# Reading a minibinder interface with LptC, residue by residue

The target is LptC, the LPS export ABC transporter periplasmic protein, from a Gemmatimonadota bacterium.

Target sequence: MLWFGAMRPWAPGIAAALVAVVSACGEVAEAPTVDDDFMSVDYIIMEGMENVMTKEGVRSGLVISDSSYIYEDSSTAQLFGVRMTLYTDPGGVTRSRLTADRGWLNERTDELTAIGNVILEIPADGRRIETPELHYDPVRDEISSDSSTIQILDGSRTRATCGFRSDLQFRNFNLCGPVGDIPSRGPGG

Starting minibinder: MIKKVYIRMSDKEKKEKLLSSLERVFKFLGIKNPEVIEEIIKKAEELMYKTDDNDPFVLSFEVR

In silico complex, binder last:
Amino acid sequence: MLWFGAMRPWAPGIAAALVAVVSACGEVAEAPTVDDDFMSVDYIIMEGMENVMTKEGVRSGLVISDSSYIYEDSSTAQLFGVRMTLYTDPGGVTRSRLTADRGWLNERTDELTAIGNVILEIPADGRRIETPELHYDPVRDEISSDSSTIQILDGSRTRATCGFRSDLQFRNFNLCGPVGDIPSRGPGG
Amino acid sequence: MIKKVYIRMSDKEKKEKLLSSLERVFKFLGIKNPEVIEEIIKKAEELMYKTDDNDPFVLSFEVR
């Protein structure tokens, strides 16, 4: 049994602080709860997550979240307060930025599903995309949504009623069922 | 930028899963200093050894 307060619980030169809790009643973290009935209580909660994504040894992106949940024997992390940056290769010019309320990140493939108030910005085009759900698939070189999506480009506002699909270079950006203001020829597509 | 970790494990016979879970945490938090990593692992193993077999293992720590 670890001593409460008998461990010098902090060290000035070490950023790590270890707190042990053995409880008959308090085995579940109070803040975010796990809603999956299959989870028998093995999980990891992290605050300040930062995942560097690489493609063939070159940095391709960065995923940051305010908190994340990892479940036993899963390569998928549940994320809250999601921010993703995709880079041009090499060396870090921002190709796009994404924010979302929640997401699911596959640690092995770097696939991300972003959910809730999803905003994708593509600075080179001046393009902004707003959607309730977005899928990032680096294996298939694709970013997409099947949900109703708003595009804002050159002051024009277009609703893609059935979503959108694009490659990760944003050279082939295709809206599904567009209505409203439709730019005749926006940058990149 | 303080990074906080909370780990809960119901099966304490899975000591090897503790190490793999910590490796995932270190990757996700960008913790690369080997002295910090070794200290966290050592303390986590000590806590697991001292945790009653009937209680879930719970580990919490912070990193700057």

Every structure and outcome here is a computed prediction, with no assay behind it.

## The binder's first strand and its surroundings

The first design makes two mutations in the binder, Leu47Phe in the second helix and Asp55Gln in a loop. It scores below its parent, meaning the best design so far, here the starting sequence. Neither original residue has a steady contact with LptC, and the mutant cannot be placed confidently on the target, so contacts do not explain the drop.

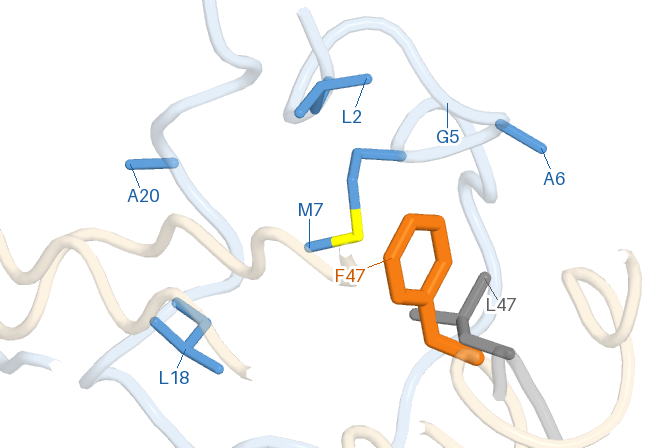
Leu47Phe near target Leu2, Met7 and Leu18, with the old side chain in gray, the new one in orange and target residues in blue. The close-ups each come from a single predicted structure, whose polar contacts are dashed; a bond that most other predictions lack is treated as absent in the text.

Met9Ile, in the binder's first strand, is expected to hurt. The methionine only grazes target Asp42, and the mutant has no reliable placement. Isoleucine branches close to the backbone and may fit less easily than flexible methionine, though the contacts offer little evidence.

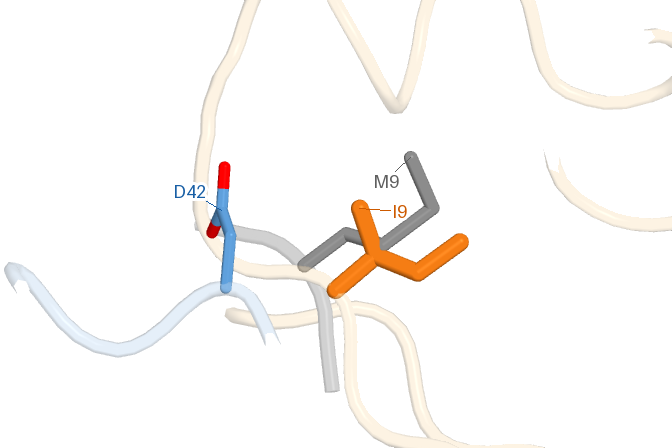
Met9Ile beside target Asp42, with the variant laid onto the parent's pose.

Combining Ile7Val and Arg8Pro in the same strand gives a poorer predicted binder. In the parent, Ile7 rests against target Ile44, while Arg8 lies against target Tyr43 and shares a backbone hydrogen bond with it. Valine is a carbon shorter than isoleucine, and proline lacks the backbone NH used in strand pairing. Either could matter, but the mutant's position is too uncertain to tell.

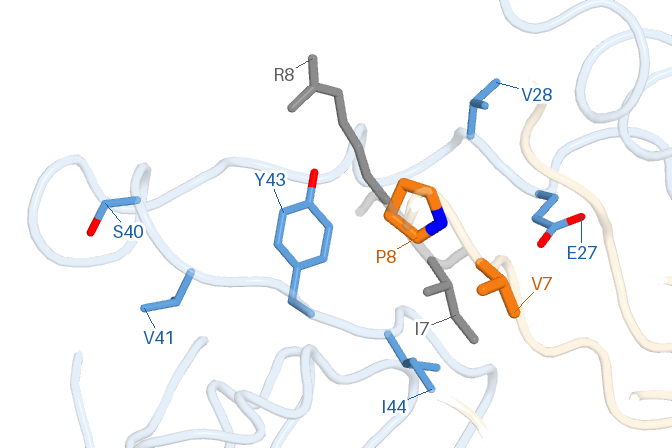
Ile7Val and Arg8Pro with nearby target residues, including Val41, Tyr43 and Ile44.

Ile7Phe, together with Phe61Leu in the second strand, is disfavored by the calculation. No clear binding arrangement emerges. An aromatic ring may suit target Ile44 less well than isoleucine does. Binder Phe61 has no consistent target contact in this parent, but its replacement could contribute through the binder's own packing.

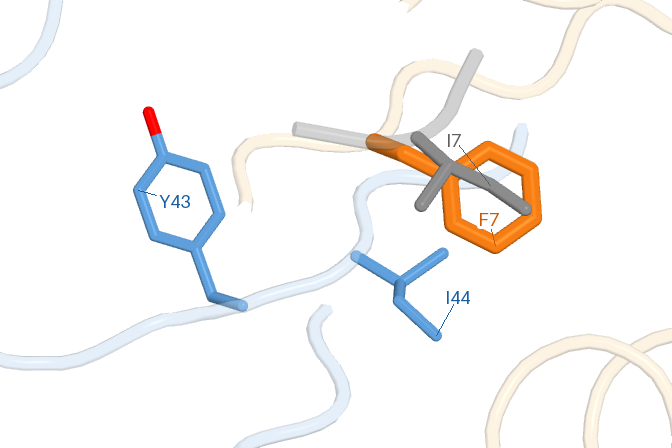
Ile7Phe beside target Tyr43 and Ile44.

## The first helix, the strand and the loop between them

Lys17Gln, in the first helix, scores about level with the parent and is not carried forward. The lysine lies against target Glu72 and forms a salt bridge with it, which neutral glutamine cannot do. That suggests the charge pair contributes little, although the mutant's own contacts are uncertain.

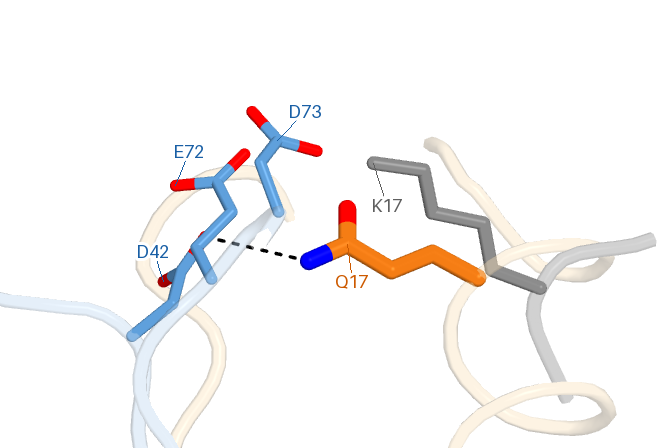
Lys17Gln with target Asp42, Glu72 and Asp73.

Back on the first strand, Tyr6Lys is expected to hurt. Binder Tyr6 packs against target Tyr43 and Ile45, and its backbone hydrogen-bonds to that of Ile45. Lysine could in principle keep the backbone bond, so the likelier problem is a flexible, positive side chain serving these neighbors less well than the ring. The mutant gives no dependable pose to check this against.

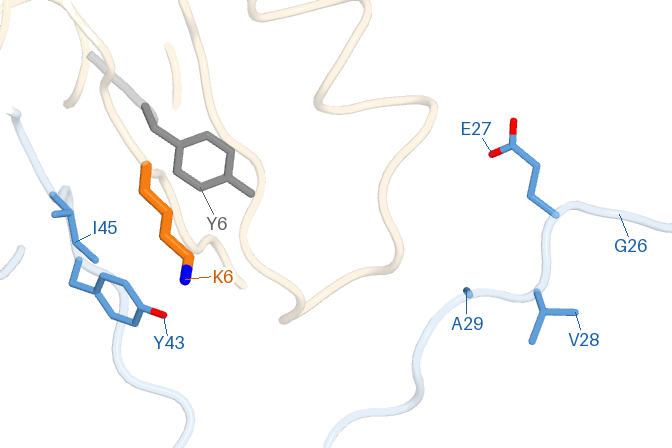
Tyr6Lys near target Glu27, Val28, Tyr43 and Ile45.

Ser10Asn, in the loop after the strand, scores above the parent. Serine hydrogen-bonds to target Asp42 through both its backbone and its side chain, whereas asparagine keeps only the backbone bond. The binder shifts, and its Asp11 gains a backbone hydrogen bond to Asp42 while coming close to the like charge of target Glu72. The benefit may therefore lie in how the loop sits. This design becomes the parent.

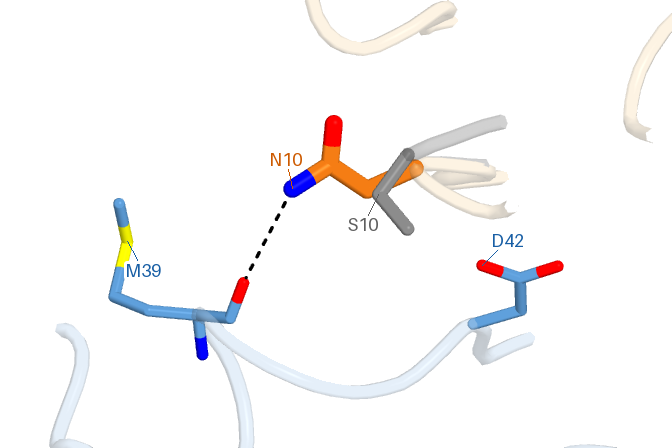
Ser10Asn with target Met39 and Asp42, with the old binder laid onto the new pose.

With Asn10 in place, the calculation disfavors Tyr6Met plus Arg8Ile. Both original side chains touch target Tyr43, and their backbones pair with target Ile45 and Tyr43, respectively. The replacements are hydrophobic, yet the design finds no convincing placement. Hydrophobicity alone seems insufficient on this face of the strand, though the two effects cannot be separated.

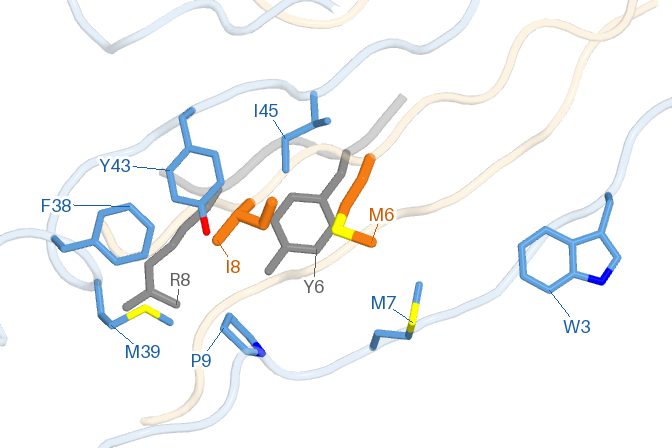
Tyr6Met and Arg8Ile among target residues including Phe38, Met39, Tyr43 and Ile45.

## Across both helices and both strands

Ile40Phe in the second helix and Leu59Phe in the second strand together make a poorer predicted binder. Ile40 only brushes target Ala20 and Val22, and Leu59 has no regular partner on LptC. The new contacts are unresolved. Two added rings might crowd the binder's own fold, but the interface supplies no explanation.

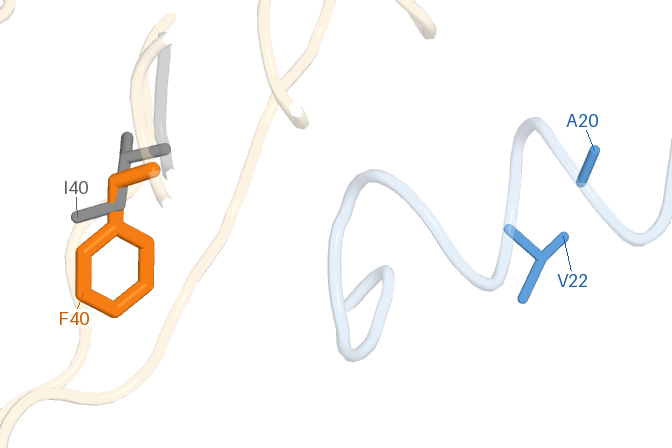
Ile40Phe near target Ala20 and Val22.

A design carrying Ile7Thr and, in the second helix, Lys43His scores far below the parent. Binder Lys43 makes no lasting target contact, whereas Ile7 sits against target Ile44. Threonine would shrink that hydrophobic contact and bring a hydroxyl into it. This is a plausible cause, but the mutations come together and the resulting complex is uncertain.

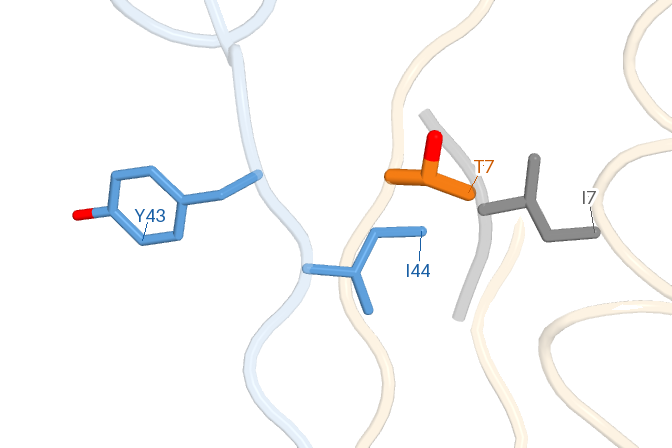
Ile7Thr beside target Tyr43 and Ile44.

Val58Ile and Leu59Asn, neighbors in the second strand, are expected to hurt greatly as a pair. Val58 just reaches target Cys25, Leu59 has no steady hold on the target, and the mutant cannot be positioned reliably. So little contact hardly explains so large a loss. Polar asparagine may instead disturb packing within the binder.

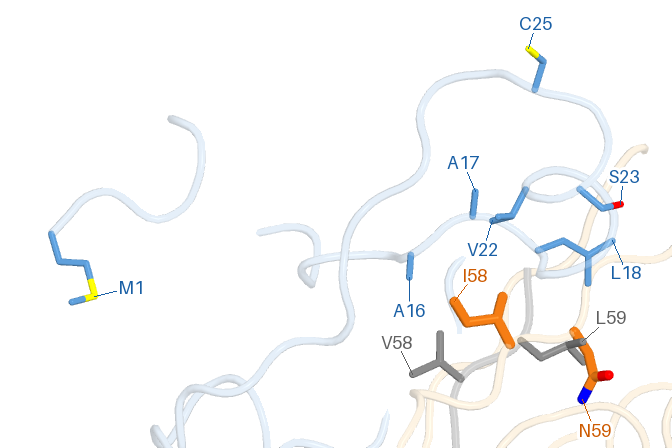
Val58Ile and Leu59Asn with target residues including Leu18, Val22 and Cys25.

The calculation strongly disfavors Val5Asn with Phe61Tyr, one mutation in each strand. In this parent, Val5 leans on target Met46 and Phe61 on target Val22. Both mutations add polar groups at hydrophobic contacts, which is usually costly without a hydrogen-bond partner. With no trustworthy pose for the pair, either could be responsible.

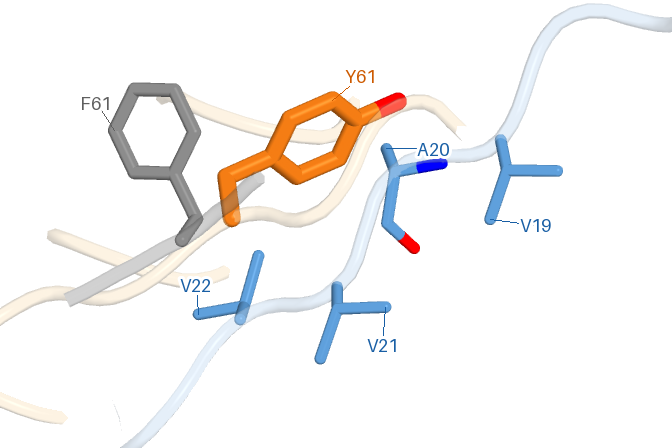
Phe61Tyr near target Val19, Ala20, Val21 and Val22, with the variant laid onto the parent's pose.

## The first helix and strand along the target's sheet

Ser20Arg, in the first helix, scores below the parent. A small polar side chain with no persistent target contact becomes a long, positive one, and the mutant's placement is unclear. The contacts leave this result unexplained.

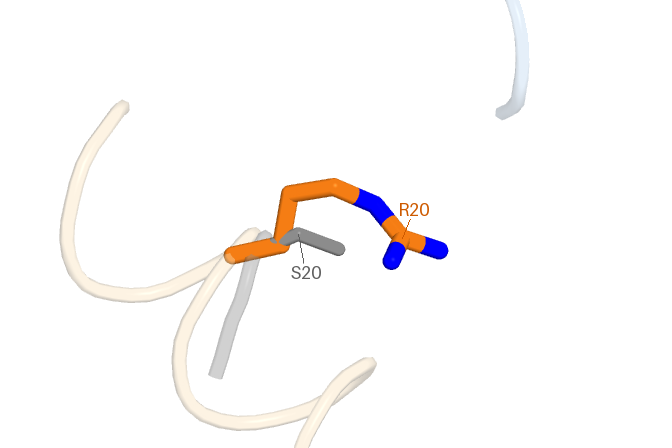
Ser20Arg, with no target residue close enough to be drawn.

Tyr6Glu in the first strand and Phe28Leu in the first helix together give a far better predicted binder. Glu6 keeps the backbone bond to target Ile45 but no longer packs against that residue. It still lies against target Tyr43 and now hydrogen-bonds to it, a natural role for a carboxylate beside a tyrosine.

Leu28 retains the phenylalanine's contacts with target Met46, Met49 and Glu107 and gives up Ile70, Ala77 and Leu105. It adds packing against target Asn51 and backbone hydrogen bonds with Glu50 and Asn51. The smaller side chain may let the helix settle closer to the target's strand.

The binder also shifts. Its Lys3 gains a hydrogen bond to the backbone of target Gly48, Arg8 a salt bridge with target Asp42, and Arg24 packing against target Glu107. Binder Val5 leaves target Met46, while Asp11 loses both its bond to Asp42 and its like-charge approach to target Glu72. Neither mutation can take the credit alone, and both join Asn10 in the new parent.

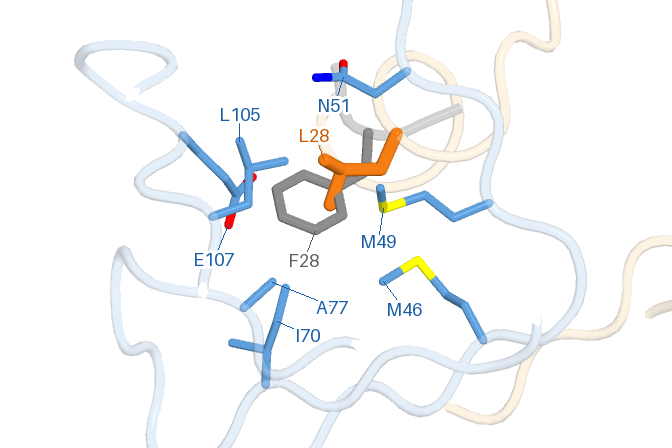
Phe28Leu among target Met46, Met49, Asn51, Ile70, Ala77, Leu105 and Glu107.

Glu6Asp scores far below this parent. Aspartate has the same charge and keeps the backbone bond to target Ile45, but it is one methylene shorter and loses both the hydrogen bond and the packing with target Tyr43. The pose shifts, undoing the contacts just gained by binder Lys3, Arg8 and Arg24. New ones, from Val5 to target Met46, Lys17 to target Glu72 and Arg24 to the backbone of target Tyr71, do not compensate. Position 6 appears to need reach, which negative charge alone cannot supply.

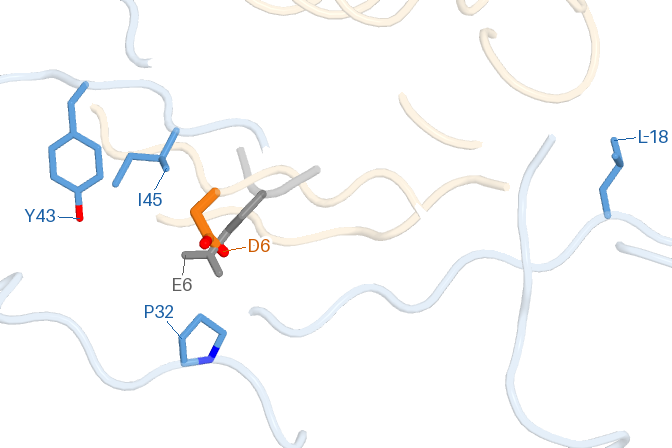
Glu6Asp with target Tyr43, Ile45, Leu18 and Pro32.

## The start of the first strand and the second strand

Lys3Glu with Val58Ala is strongly disfavored by the calculation. Binder Lys3 hydrogen-bonds to the backbone of target Gly48 and forms a salt bridge with target Glu50, while Val58 has no stable target contact in this parent. Glutamate would remove the hydrogen-bond donor and set one negative charge against another. That makes it the likelier cause, but it is not tested alone and the mutant's pose is doubtful.

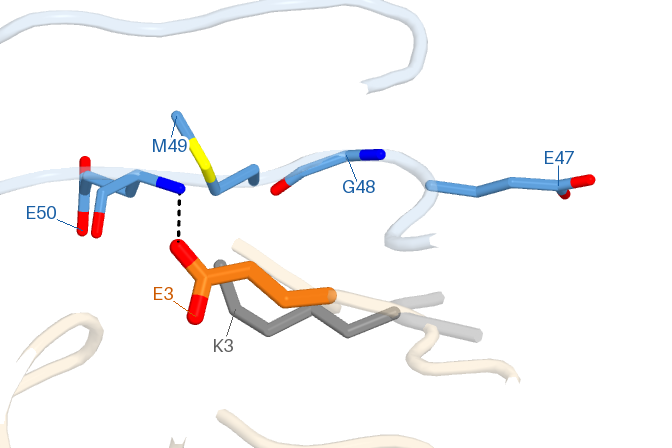
Lys3Glu beside target Glu47, Gly48, Met49 and Glu50.

On its own, Phe61Tyr is expected to hurt a great deal. Binder Phe61 has no consistent contact with LptC in the current parent, and the mutant has no confident placement, so the interface does not explain the loss. The added hydroxyl may be poorly tolerated within the binder's fold. It could also have contributed to the earlier drop alongside Val5Asn, although that design had a different parent.

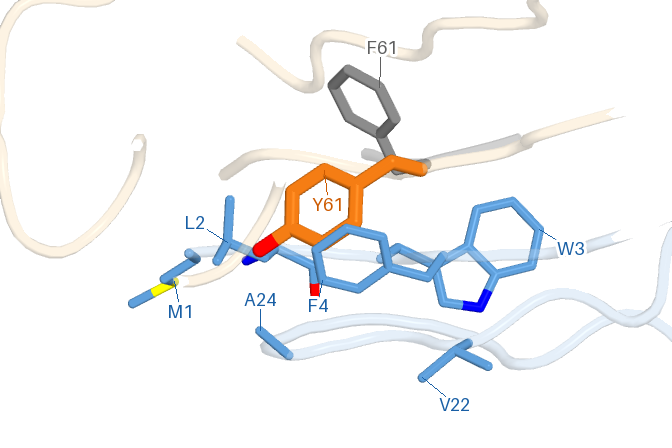
Phe61Tyr near target Trp3, Phe4, Val22 and Ala24, with the variant laid onto the parent's pose.

## The interface as a whole

The best design carries Tyr6Glu, Ser10Asn and Phe28Leu. It scores far above the starting minibinder, and its interface is predicted with confidence.

Final sequence: MIKKVEIRMNDKEKKEKLLSSLERVFKLLGIKNPEVIEEIIKKAEELMYKTDDNDPFVLSFEVR

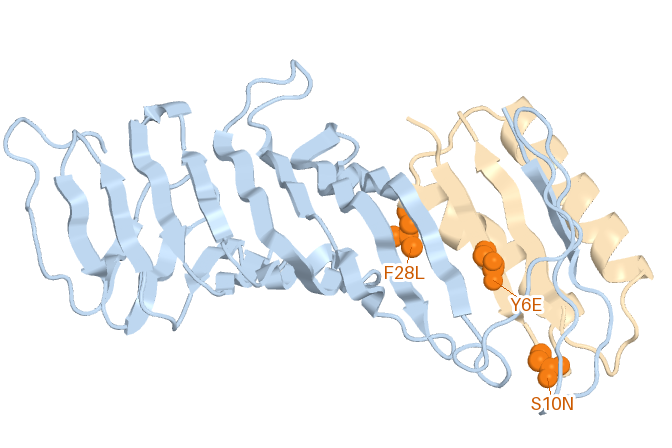
The whole final complex, with the target in pale blue, the binder in pale orange and the side chains that differ from the start as orange spheres.

The predictions favor a binder that pairs its first strand with a strand of LptC, backbone to backbone: binder Lys4 with target Glu47, Glu6 with Ile45, and Arg8 with Tyr43. Along that strand, they favor a side chain at position 6 that can reach and engage target Tyr43, with glutamate far ahead of aspartate. The modelled contacts also support positive residues at 3 and 8, facing target Glu50 and Asp42, and isoleucine at 7 against target Ile44, though these positions change only in paired mutations. In the following loop, asparagine is favored over serine at 10.

The first helix supplies the other main surface. Binder Val25, Leu28 and Leu29 cover the hydrophobic patch of target Ile44, Met46 and Met49, while Arg24 forms a salt bridge with target Glu107. Leucine at 28, favored in combination with Glu6, sits where the binder's backbone can hydrogen-bond to target Glu50 and Asn51.

The calculation disfavors lysine or aspartate at 6, along with designs that put proline in the pairing strand, reverse the charge at 3 or make positions 5 and 7 polar. It also favors keeping Met9, Ser20, Leu59 and especially Phe61, so a binder residue with little target contact should not be assumed free to change.